# A nanobody against a bacterial TfoX N-terminal domain

The surface this nanobody covers is made of strands and loops, where methionines and aromatic side chains mix with positively charged lysines and arginines. It belongs to a bacterial TfoX N-terminal domain-containing protein.

Target sequence: MAYSEDIATHIRQALAHLPDVEEKKMFGGLAFMVNNKMCMTANANRMMCRIDPALHEEALQREGCTTVVMKGREYRGYVYIHADSLKTPADFDYWVSLAVDFNEKIKDA

Starting nanobody: QVQLQESGGGLVQAGGSLRLSCAASGRTISDYDMGWFRQAPGTEREFVAAIDASDGATYYADSVKGRFTISIDKAKNTVYLQMNSLKPEDTAVYYCAARDAEDLDNFKRYWGQGTQVTVSS

Modelled complex:
């Protein structure tokens, strides 16, 4: 598997109550699209979350959270959470809530 | 837009090795997640290996871990797949693929034409 089935299963279960969820395979992960916007991904040893950019610095204070960087550019509002920091349902619930809340704010954008 | 051209396929005995090449043009491959996929007759195209543009991390399908290695030569704008300890079940058309690393909401992929790998027992 190119991604953790454990992480993917937790995300899938956490989003199961939402009406407009689509899973799309990426090269190194599984993307969870909510309201046609990327919300979360399951990767091999980490999870990505799209959160309110205003919360970015606060989110980075949590263990295992890092900024997504592409082409040398930091992406505010996009964070990776390492699998070692996702050991309990409460760990997942925190991040799921931030990602879902932000998705709701931008769903009509 | 990026254009991809695979080469290096062929017929090989089980236990042998091949190196596939994917030459990219039009764009630098450092802007893309790059990967290899394969398709045997009557099956869906399946993931083989990828390299992440963001941090250079590599990913492999379980069926090829320890036998295949993906690598990049940025100076030649080329992605490689080194295939060792080949098995008959590795027989397939191998495709190079690229995805723009910054395209977080669209999953557009660019594909090469494919190169045939045939592993005889």
């Amino acid at each position: 598997m190119a991604y953790s089935e454990d992480i993917a299963t937790h995300i899938r279960q956490a989003l199961a109550h939402l009406p407009d969820v689509e899973e799309k395979k990426m090269f190194g992960g599984l993307a969870f699209m909510v309201n046609n916007k990327m919300c979360m991904t399951a990767n091999a040893n980490r999870m990505m979350c799209r959160i309110d950019p205003a919360l970015h610095e606060e989110a980075l204070q949590r263990e295992g959270c890092t900024t997504v960087v592409m082409k040398g550019r930091e992406y505010r509002g996009y964070v990776y959470i390492h699998a070692d920091s996702l050991k309990t349902p409460a760990d997942f619930d925190y991040w799921v809530s931030l990602a879902v809340d932000f998705n709701e704010k931008i769903k009509d954008a | 837009q990026v254009q991809l051209q695979e080469s290096g396929g062929g017929l090989v005995q089980a236990g042998g090795s091949l190196r596939l090449s994917c030459a990219a043009s039009g764009r630098t491959i450092s802007d893309y997640d790059m990967g290899w996929f394969r398709q045997a007759p009557g099956t869906e195209r399946e993931f083989v290996a990828a390299i992440d543009a963001s941090d250079g991390a590599t990913y492999y399908a379980d069926s090829v871990k320890g036998r295949f290695t993906i690598s990049i030569d940025k100076a030649k704008n080329t992605v490689y797949l080194q295939m060792n300890s080949l098995k008959p079940e590795d027989t397939a058309v191998y495709y190079c693929a690229a995805r723009d690393a910054e395209d977080l909401d669209n999953f557009k992929r660019y594909w090469g034409q494919g190169t045939q790998v045939t592993v005889s027992s």

All structures and binding effects here are computed, and none is measured. Residues are numbered sequentially along each chain, without an antibody numbering scheme. Each variant makes two swaps in the nanobody and is compared with the current lead, the best design so far.

## Asp100Gln/Arg109Tyr

What happens when Asp100Gln/Arg109Tyr removes two charges from CDR3?

The variant ranks lower. Asp100 forms a salt bridge with target Lys71, while Arg109 hydrogen-bonds to the target's Lys25 backbone and rests on its Phe27. Neutral glutamine cannot replace a salt bridge, but with no reliable model of the new complex, the cause is uncertain.

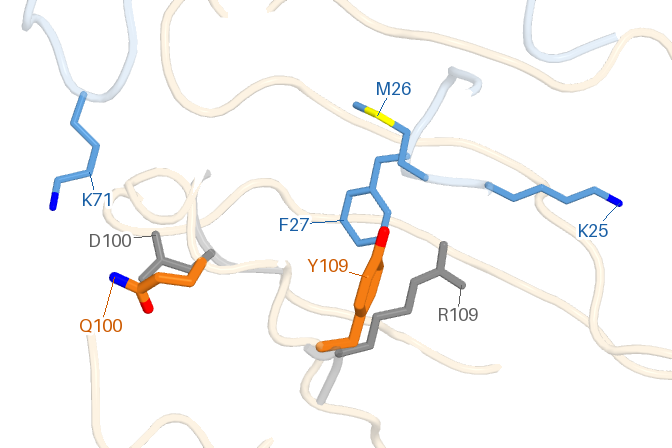
Asp100Gln/Arg109Tyr near Lys25, Phe27 and Lys71, with old side chains gray, new ones orange and target residues blue. The close-ups each come from a single predicted structure, whose polar contacts are dashed; the text follows the consensus of the predictions, so the two can differ.

## Asp105Ser/Phe107Asn

How does Asp105Ser/Phe107Asn, also in CDR3, fare?

Predicted affinity decreases. Asp105 pairs with target Arg50 and hydrogen-bonds to the target's Met38 backbone. Phe107 lies against target Lys24, Met26, Ala31, Met33 and Met38. Small, neutral replacements probably give up both charge pairing and hydrophobic burial, though their placement is unresolved.

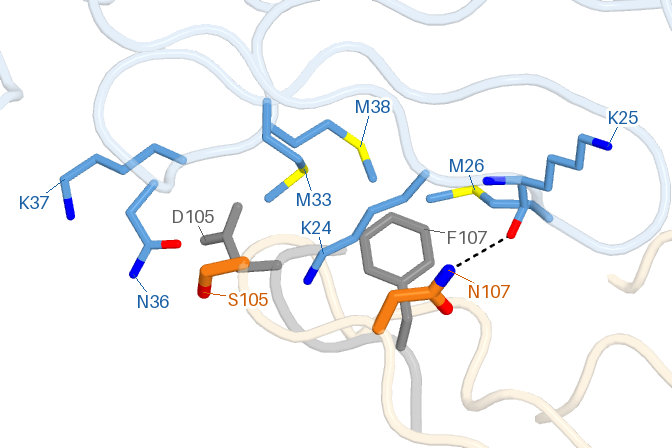
Asp105Ser/Phe107Asn beside target Lys24, Met26, Met33 and Met38.

## Arg99Glu/Arg109Glu

What does reversing two CDR3 charges with Arg99Glu/Arg109Glu do?

This variant outperforms the start in silico and becomes the current lead. Arg99 touches only target Phe27, whereas Glu99 also reaches the target's Met26 and hydrogen-bonds to its Phe27 backbone. Glu109 stays on Phe27 but loses the bond to target Lys25. The added negative charge plausibly suits this basic surface.

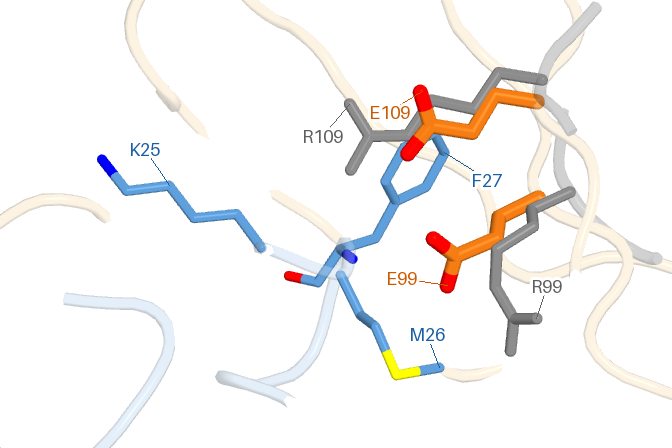
Arg99Glu/Arg109Glu beside target Lys25, Met26 and Phe27.

## Asp52Gly/Asp100Arg

Where does Asp52Gly/Asp100Arg, spanning CDR2 and CDR3, land?

It ranks below the current lead. Gly52 gives up the aspartate's salt bridge with target Arg46, and Arg100 puts a positive charge beside target Lys71, where Asp100 offers a negative one. The nanobody's Glu102 also loses its bridge to that lysine. Poorer charge matching is the likely cause.

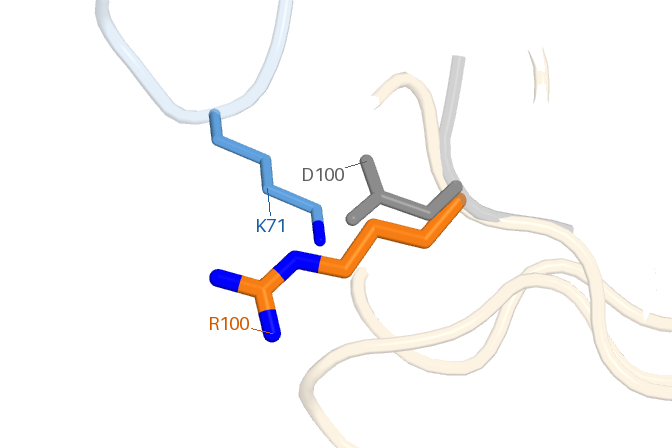
Asp100Arg beside target Lys71.

## Asp52Glu/Glu99Arg

What about Asp52Glu/Glu99Arg, which lengthens one acid and replaces another?

By the model, it is less likely to bind. Glu52 only grazes target Arg46, losing the salt bridge. Arg99 still touches target Phe27 but loses the backbone hydrogen bond and the contact with target Met26. Either swap could contribute.

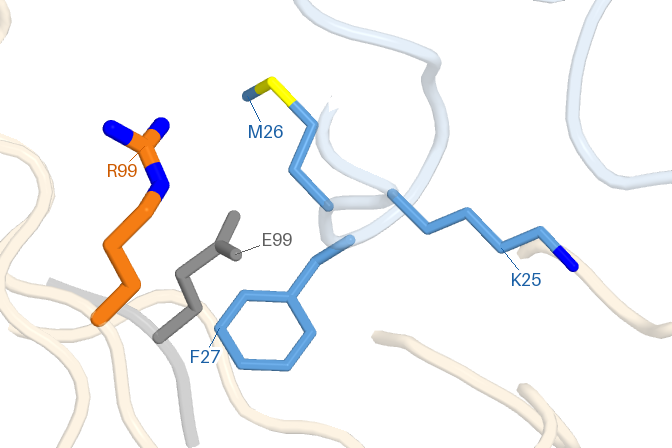
Glu99Arg beside target Lys25, Met26 and Phe27.

## Asp31Gly/Ala50Arg

How does Asp31Gly/Ala50Arg, in CDR1 and CDR2, compare?

It underperforms in silico. Asp31 has a backbone hydrogen bond with target Lys71, which Gly31 hardly touches. Arg50 in the nanobody keeps alanine's contact with target Phe27 and adds target Gly28. That gain may not offset the lost bond and the more positive charge.

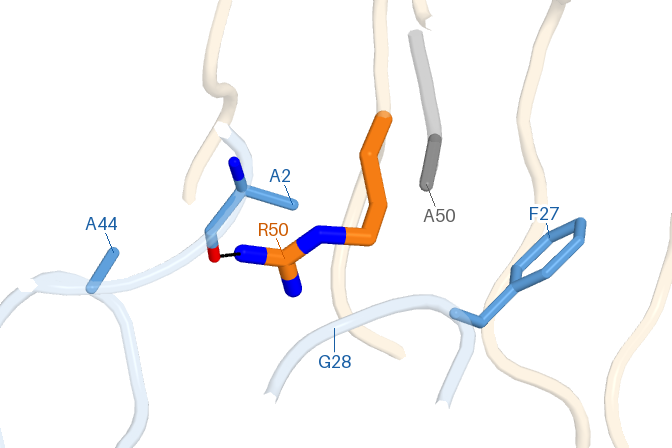
Ala50Arg near target Ala2, Phe27, Gly28 and Ala44.

## Tyr59Val/Phe107Trp

What follows when Tyr59Val/Phe107Trp shrinks a CDR2 side chain and enlarges one in CDR3?

Predicted affinity increases, and both swaps carry forward. In the preceding lead, Phe107 contacts only target Lys24 and Met26, while Trp107 also covers target Ala31, Met33 and Met38. Tyr59 rests on target Ala2 and Ala44, but Val59 merely brushes Ala2. The broader ring probably suits the methionine-rich patch, though neither swap is tested alone.

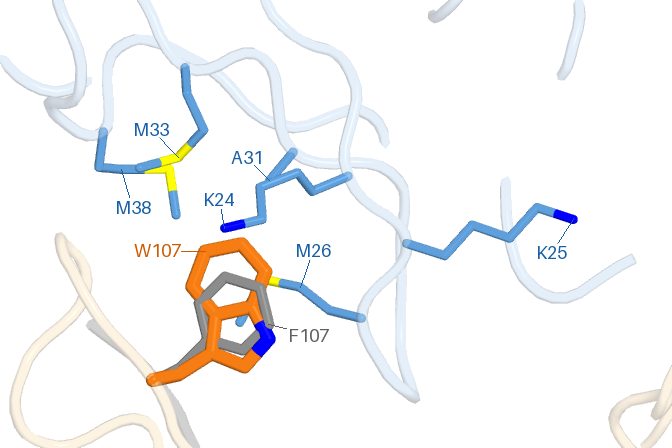
Phe107Trp against target Lys24, Met26, Ala31, Met33 and Met38.

## Leu104Val/Asp105Leu

What is the effect of Leu104Val/Asp105Leu in mid-CDR3?

The variant ranks far lower. Leu104 sits against target Met38, Met70 and Tyr78, and Asp105 engages target Lys37, Arg50 and the Met38 backbone. No dependable complex emerges, but leucine at 105 cannot supply the aspartate's polar bonds, a plausible source of the drop.

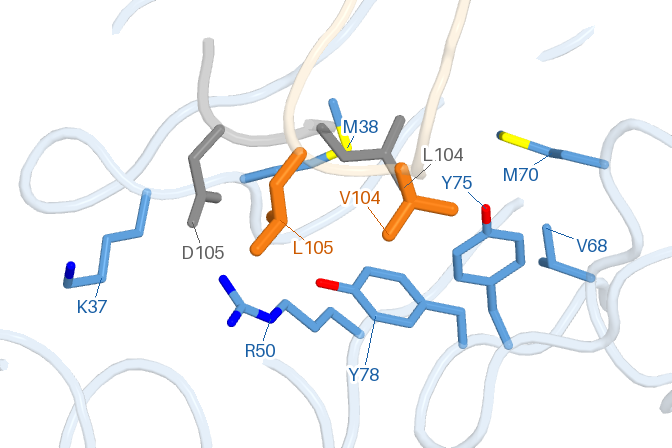
Leu104Val/Asp105Leu among target Lys37, Met38, Arg50, Met70 and Tyr78.

## Asp31Ser/Ala50Arg

How does the same CDR2 arginine do with serine in CDR1, as Asp31Ser/Ala50Arg?

Predicted affinity is essentially unchanged, and the current lead stays. Ser31 loses the backbone bond with target Lys71. The new arginine reaches target Phe27 and Gly28, where Ala50 now has no steady contact. Gain and loss may cancel, but the contacts do not explain why the glycine version fares differently.

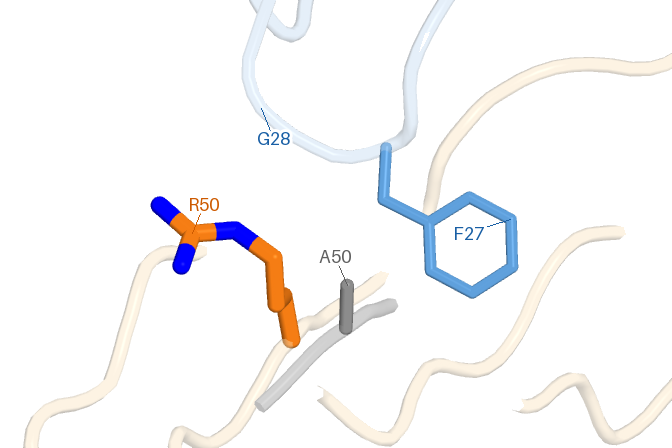
Ala50Arg beside target Phe27 and Gly28.

## Asp52Glu/Leu104Thr

What does Asp52Glu/Leu104Thr, in CDR2 and CDR3, bring?

The model finds it more likely to bind, making it the current lead. Asp52 has no steady partner in the preceding lead, but Glu52 bridges to target Arg46, as it did not when paired with Glu99Arg. Thr104 leaves target Met70, keeps target Met38 and Tyr78, and adds a hydrogen bond to that tyrosine. The nanobody's Ser54 also gains a bond to the target's Val69 backbone. These polar links may share the credit.

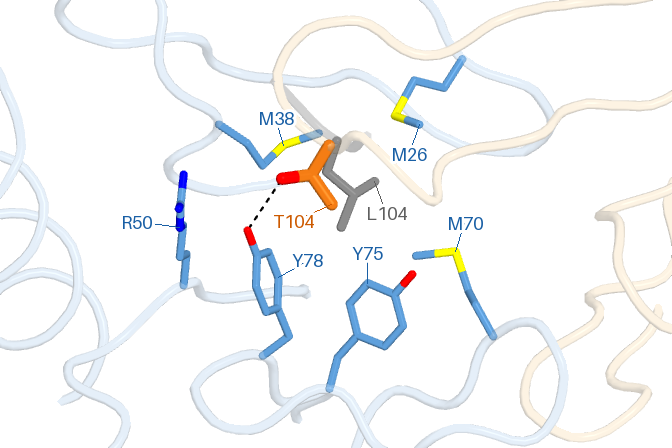
Leu104Thr among target Met38, Met70 and Tyr78.

## Asp105Glu/Glu109Arg

How does Asp105Glu/Glu109Arg, within CDR3, turn out?

Predicted affinity decreases sharply. Glu105 keeps salt bridges with target Lys37 and Arg50 but loses the hydrogen bond to the target's Met38 backbone. Arg109 regains its bond to target Lys25, yet brings positive charge back to a basic surface. Both the longer acid and the reversed charge may be costly.

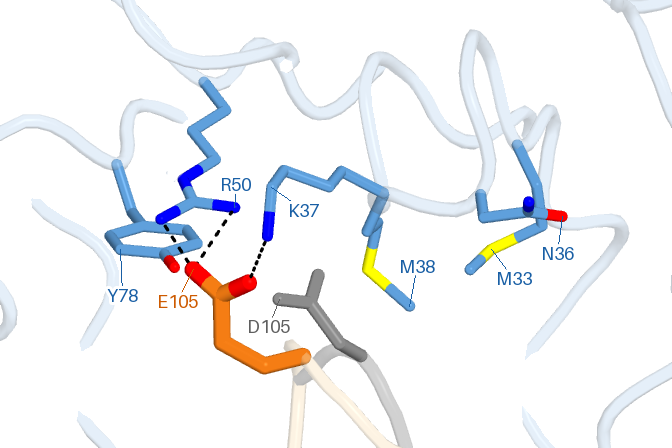
Asp105Glu near target Lys37, Met38 and Arg50.

## Asp100Glu/Asp105Tyr

What if Asp100Glu/Asp105Tyr replaces two CDR3 aspartates?

The variant badly underperforms in silico. Its binding arrangement is unresolved. Glu100 retains a charge that could pair with target Lys71, whereas bulky, neutral Tyr105 cannot form the bridges to target Lys37 and Arg50, making it the likelier culprit.

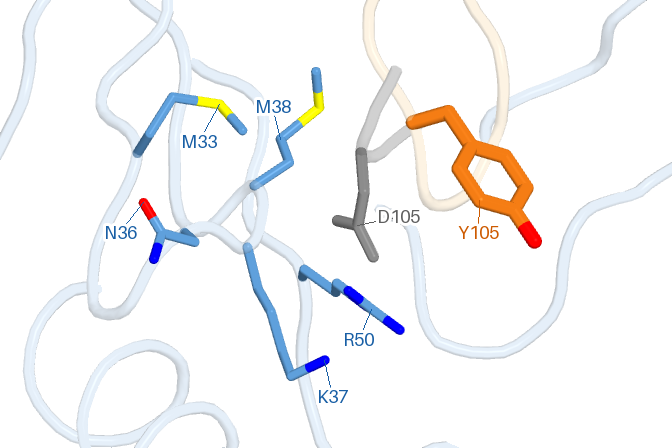
Asp105Tyr near target Lys37, Met38 and Arg50.

## Asp33Trp/Glu99Ile

How do the hydrophobic swaps Asp33Trp/Glu99Ile, in CDR1 and CDR3, fare?

By the model, binding is much less likely. Asp33 only skims target Phe27, while Glu99 hydrogen-bonds to that residue's backbone and touches target Met26. Isoleucine's side chain cannot hydrogen-bond and tryptophan may crowd the site, but there is no trustworthy structure to confirm either explanation.

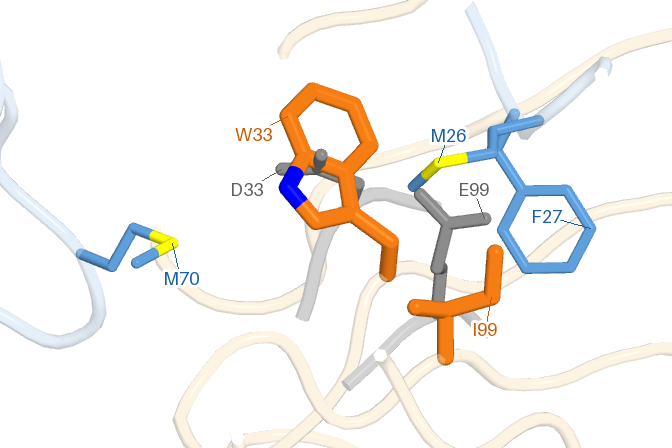
Asp33Trp/Glu99Ile around target Met26, Phe27 and Met70.

## Gly35Arg/Ser54Ile

What comes of enlarging CDR1 and CDR2 residues with Gly35Arg/Ser54Ile?

It ranks far below the current lead. Gly35 lies just within reach of target Phe27, and Ser54 hydrogen-bonds to the target's Val69 backbone. Arginine may not fit, and isoleucine lacks the hydroxyl, although the complex is too uncertain to tell.

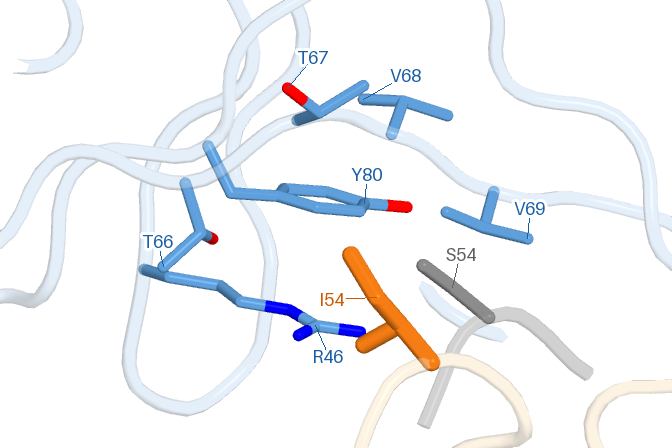
Ser54Ile near target Arg46, Val68 and Val69.

## Asp31Ser/Glu99Arg

What happens when Asp31Ser/Glu99Arg removes acids from CDR1 and CDR3?

There is a large decrease in predicted affinity. Ser31 touches target Lys71 as Asp31 does, but Arg99 again loses target Met26 and the bond to the target's Phe27 backbone. Since Asp31Ser appears in an earlier variant with little net effect, the arginine is the stronger suspect.

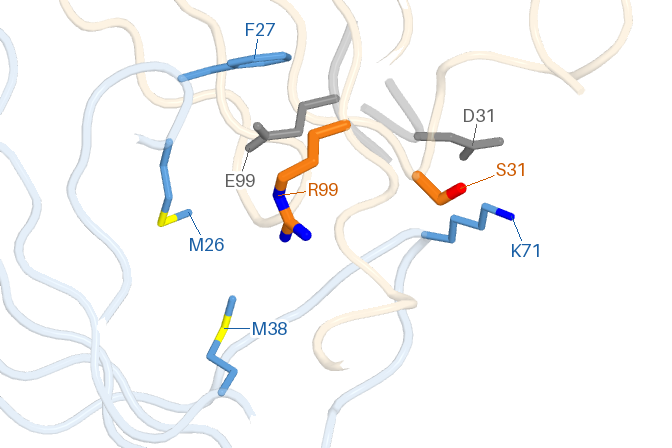
Asp31Ser/Glu99Arg near target Met26, Phe27 and Lys71.

## Ser54Asp/Glu102Arg

How does Ser54Asp/Glu102Arg, in CDR2 and CDR3, compare?

It ranks lower. Asp54 loses the bond to target Val69 and only grazes target Met70 and Lys71. Arg102 keeps a backbone bond with target Tyr75 but loses glutamate's salt bridge to Lys71, and the nanobody's Asp100 loses its bridge too. That lysine appears to prefer acidic neighbors.

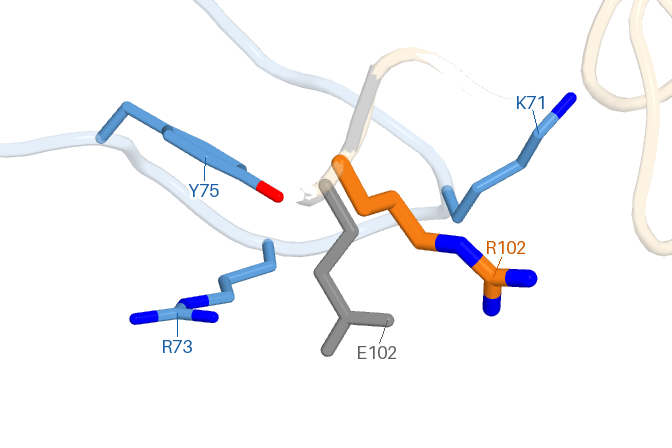
Glu102Arg beside target Lys71, Arg73 and Tyr75.

## What this target wants from a binder

The best design carries Asp52Glu/Tyr59Val/Arg99Glu/Leu104Thr/Phe107Trp/Arg109Glu. It ranks far higher than the start, and its interface is modelled with confidence.

Final nanobody: QVQLQESGGGLVQAGGSLRLSCAASGRTISDYDMGWFRQAPGTEREFVAAIEASDGATVYADSVKGRFTISIDKAKNTVYLQMNSLKPEDTAVYYCAAEDAEDTDNWKEYWGQGTQVTVSS

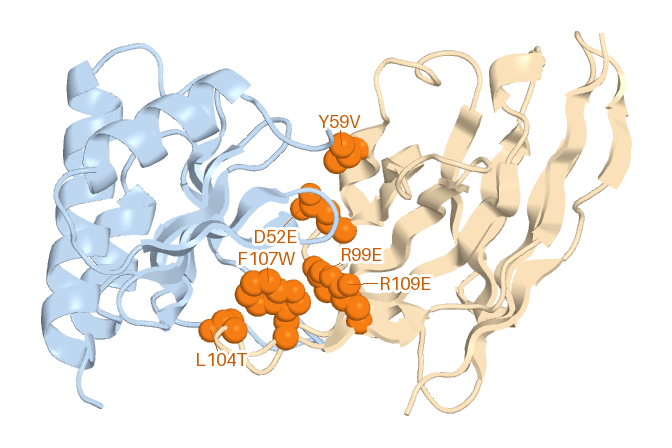
The final complex, with the target pale blue, the nanobody pale orange and changed side chains as orange spheres.

The predictions favor acids facing the target's basic residues: Glu52 and Asp55 for target Arg46, Asp100 and Glu102 for target Lys71, and Asp105 for target Lys37 and Arg50. They also favor a broad aromatic at nanobody position 107, covering target Met26, Met33 and Met38. Target Phe27 is surrounded by the nanobody's Phe37, Ala97, Glu99, Glu109 and Trp111, with Glu99 bonding to its backbone. Small hydroxyl side chains suit positions 54 and 104, where they reach the target's Val69 backbone and Tyr78.

The predictions argue against replacing Asp105, even with glutamate, against arginine at nanobody positions 99, 100, 102 and 109, and against bulky residues at 33 and 35. Because every swap comes with a partner, each single-position preference remains an inference.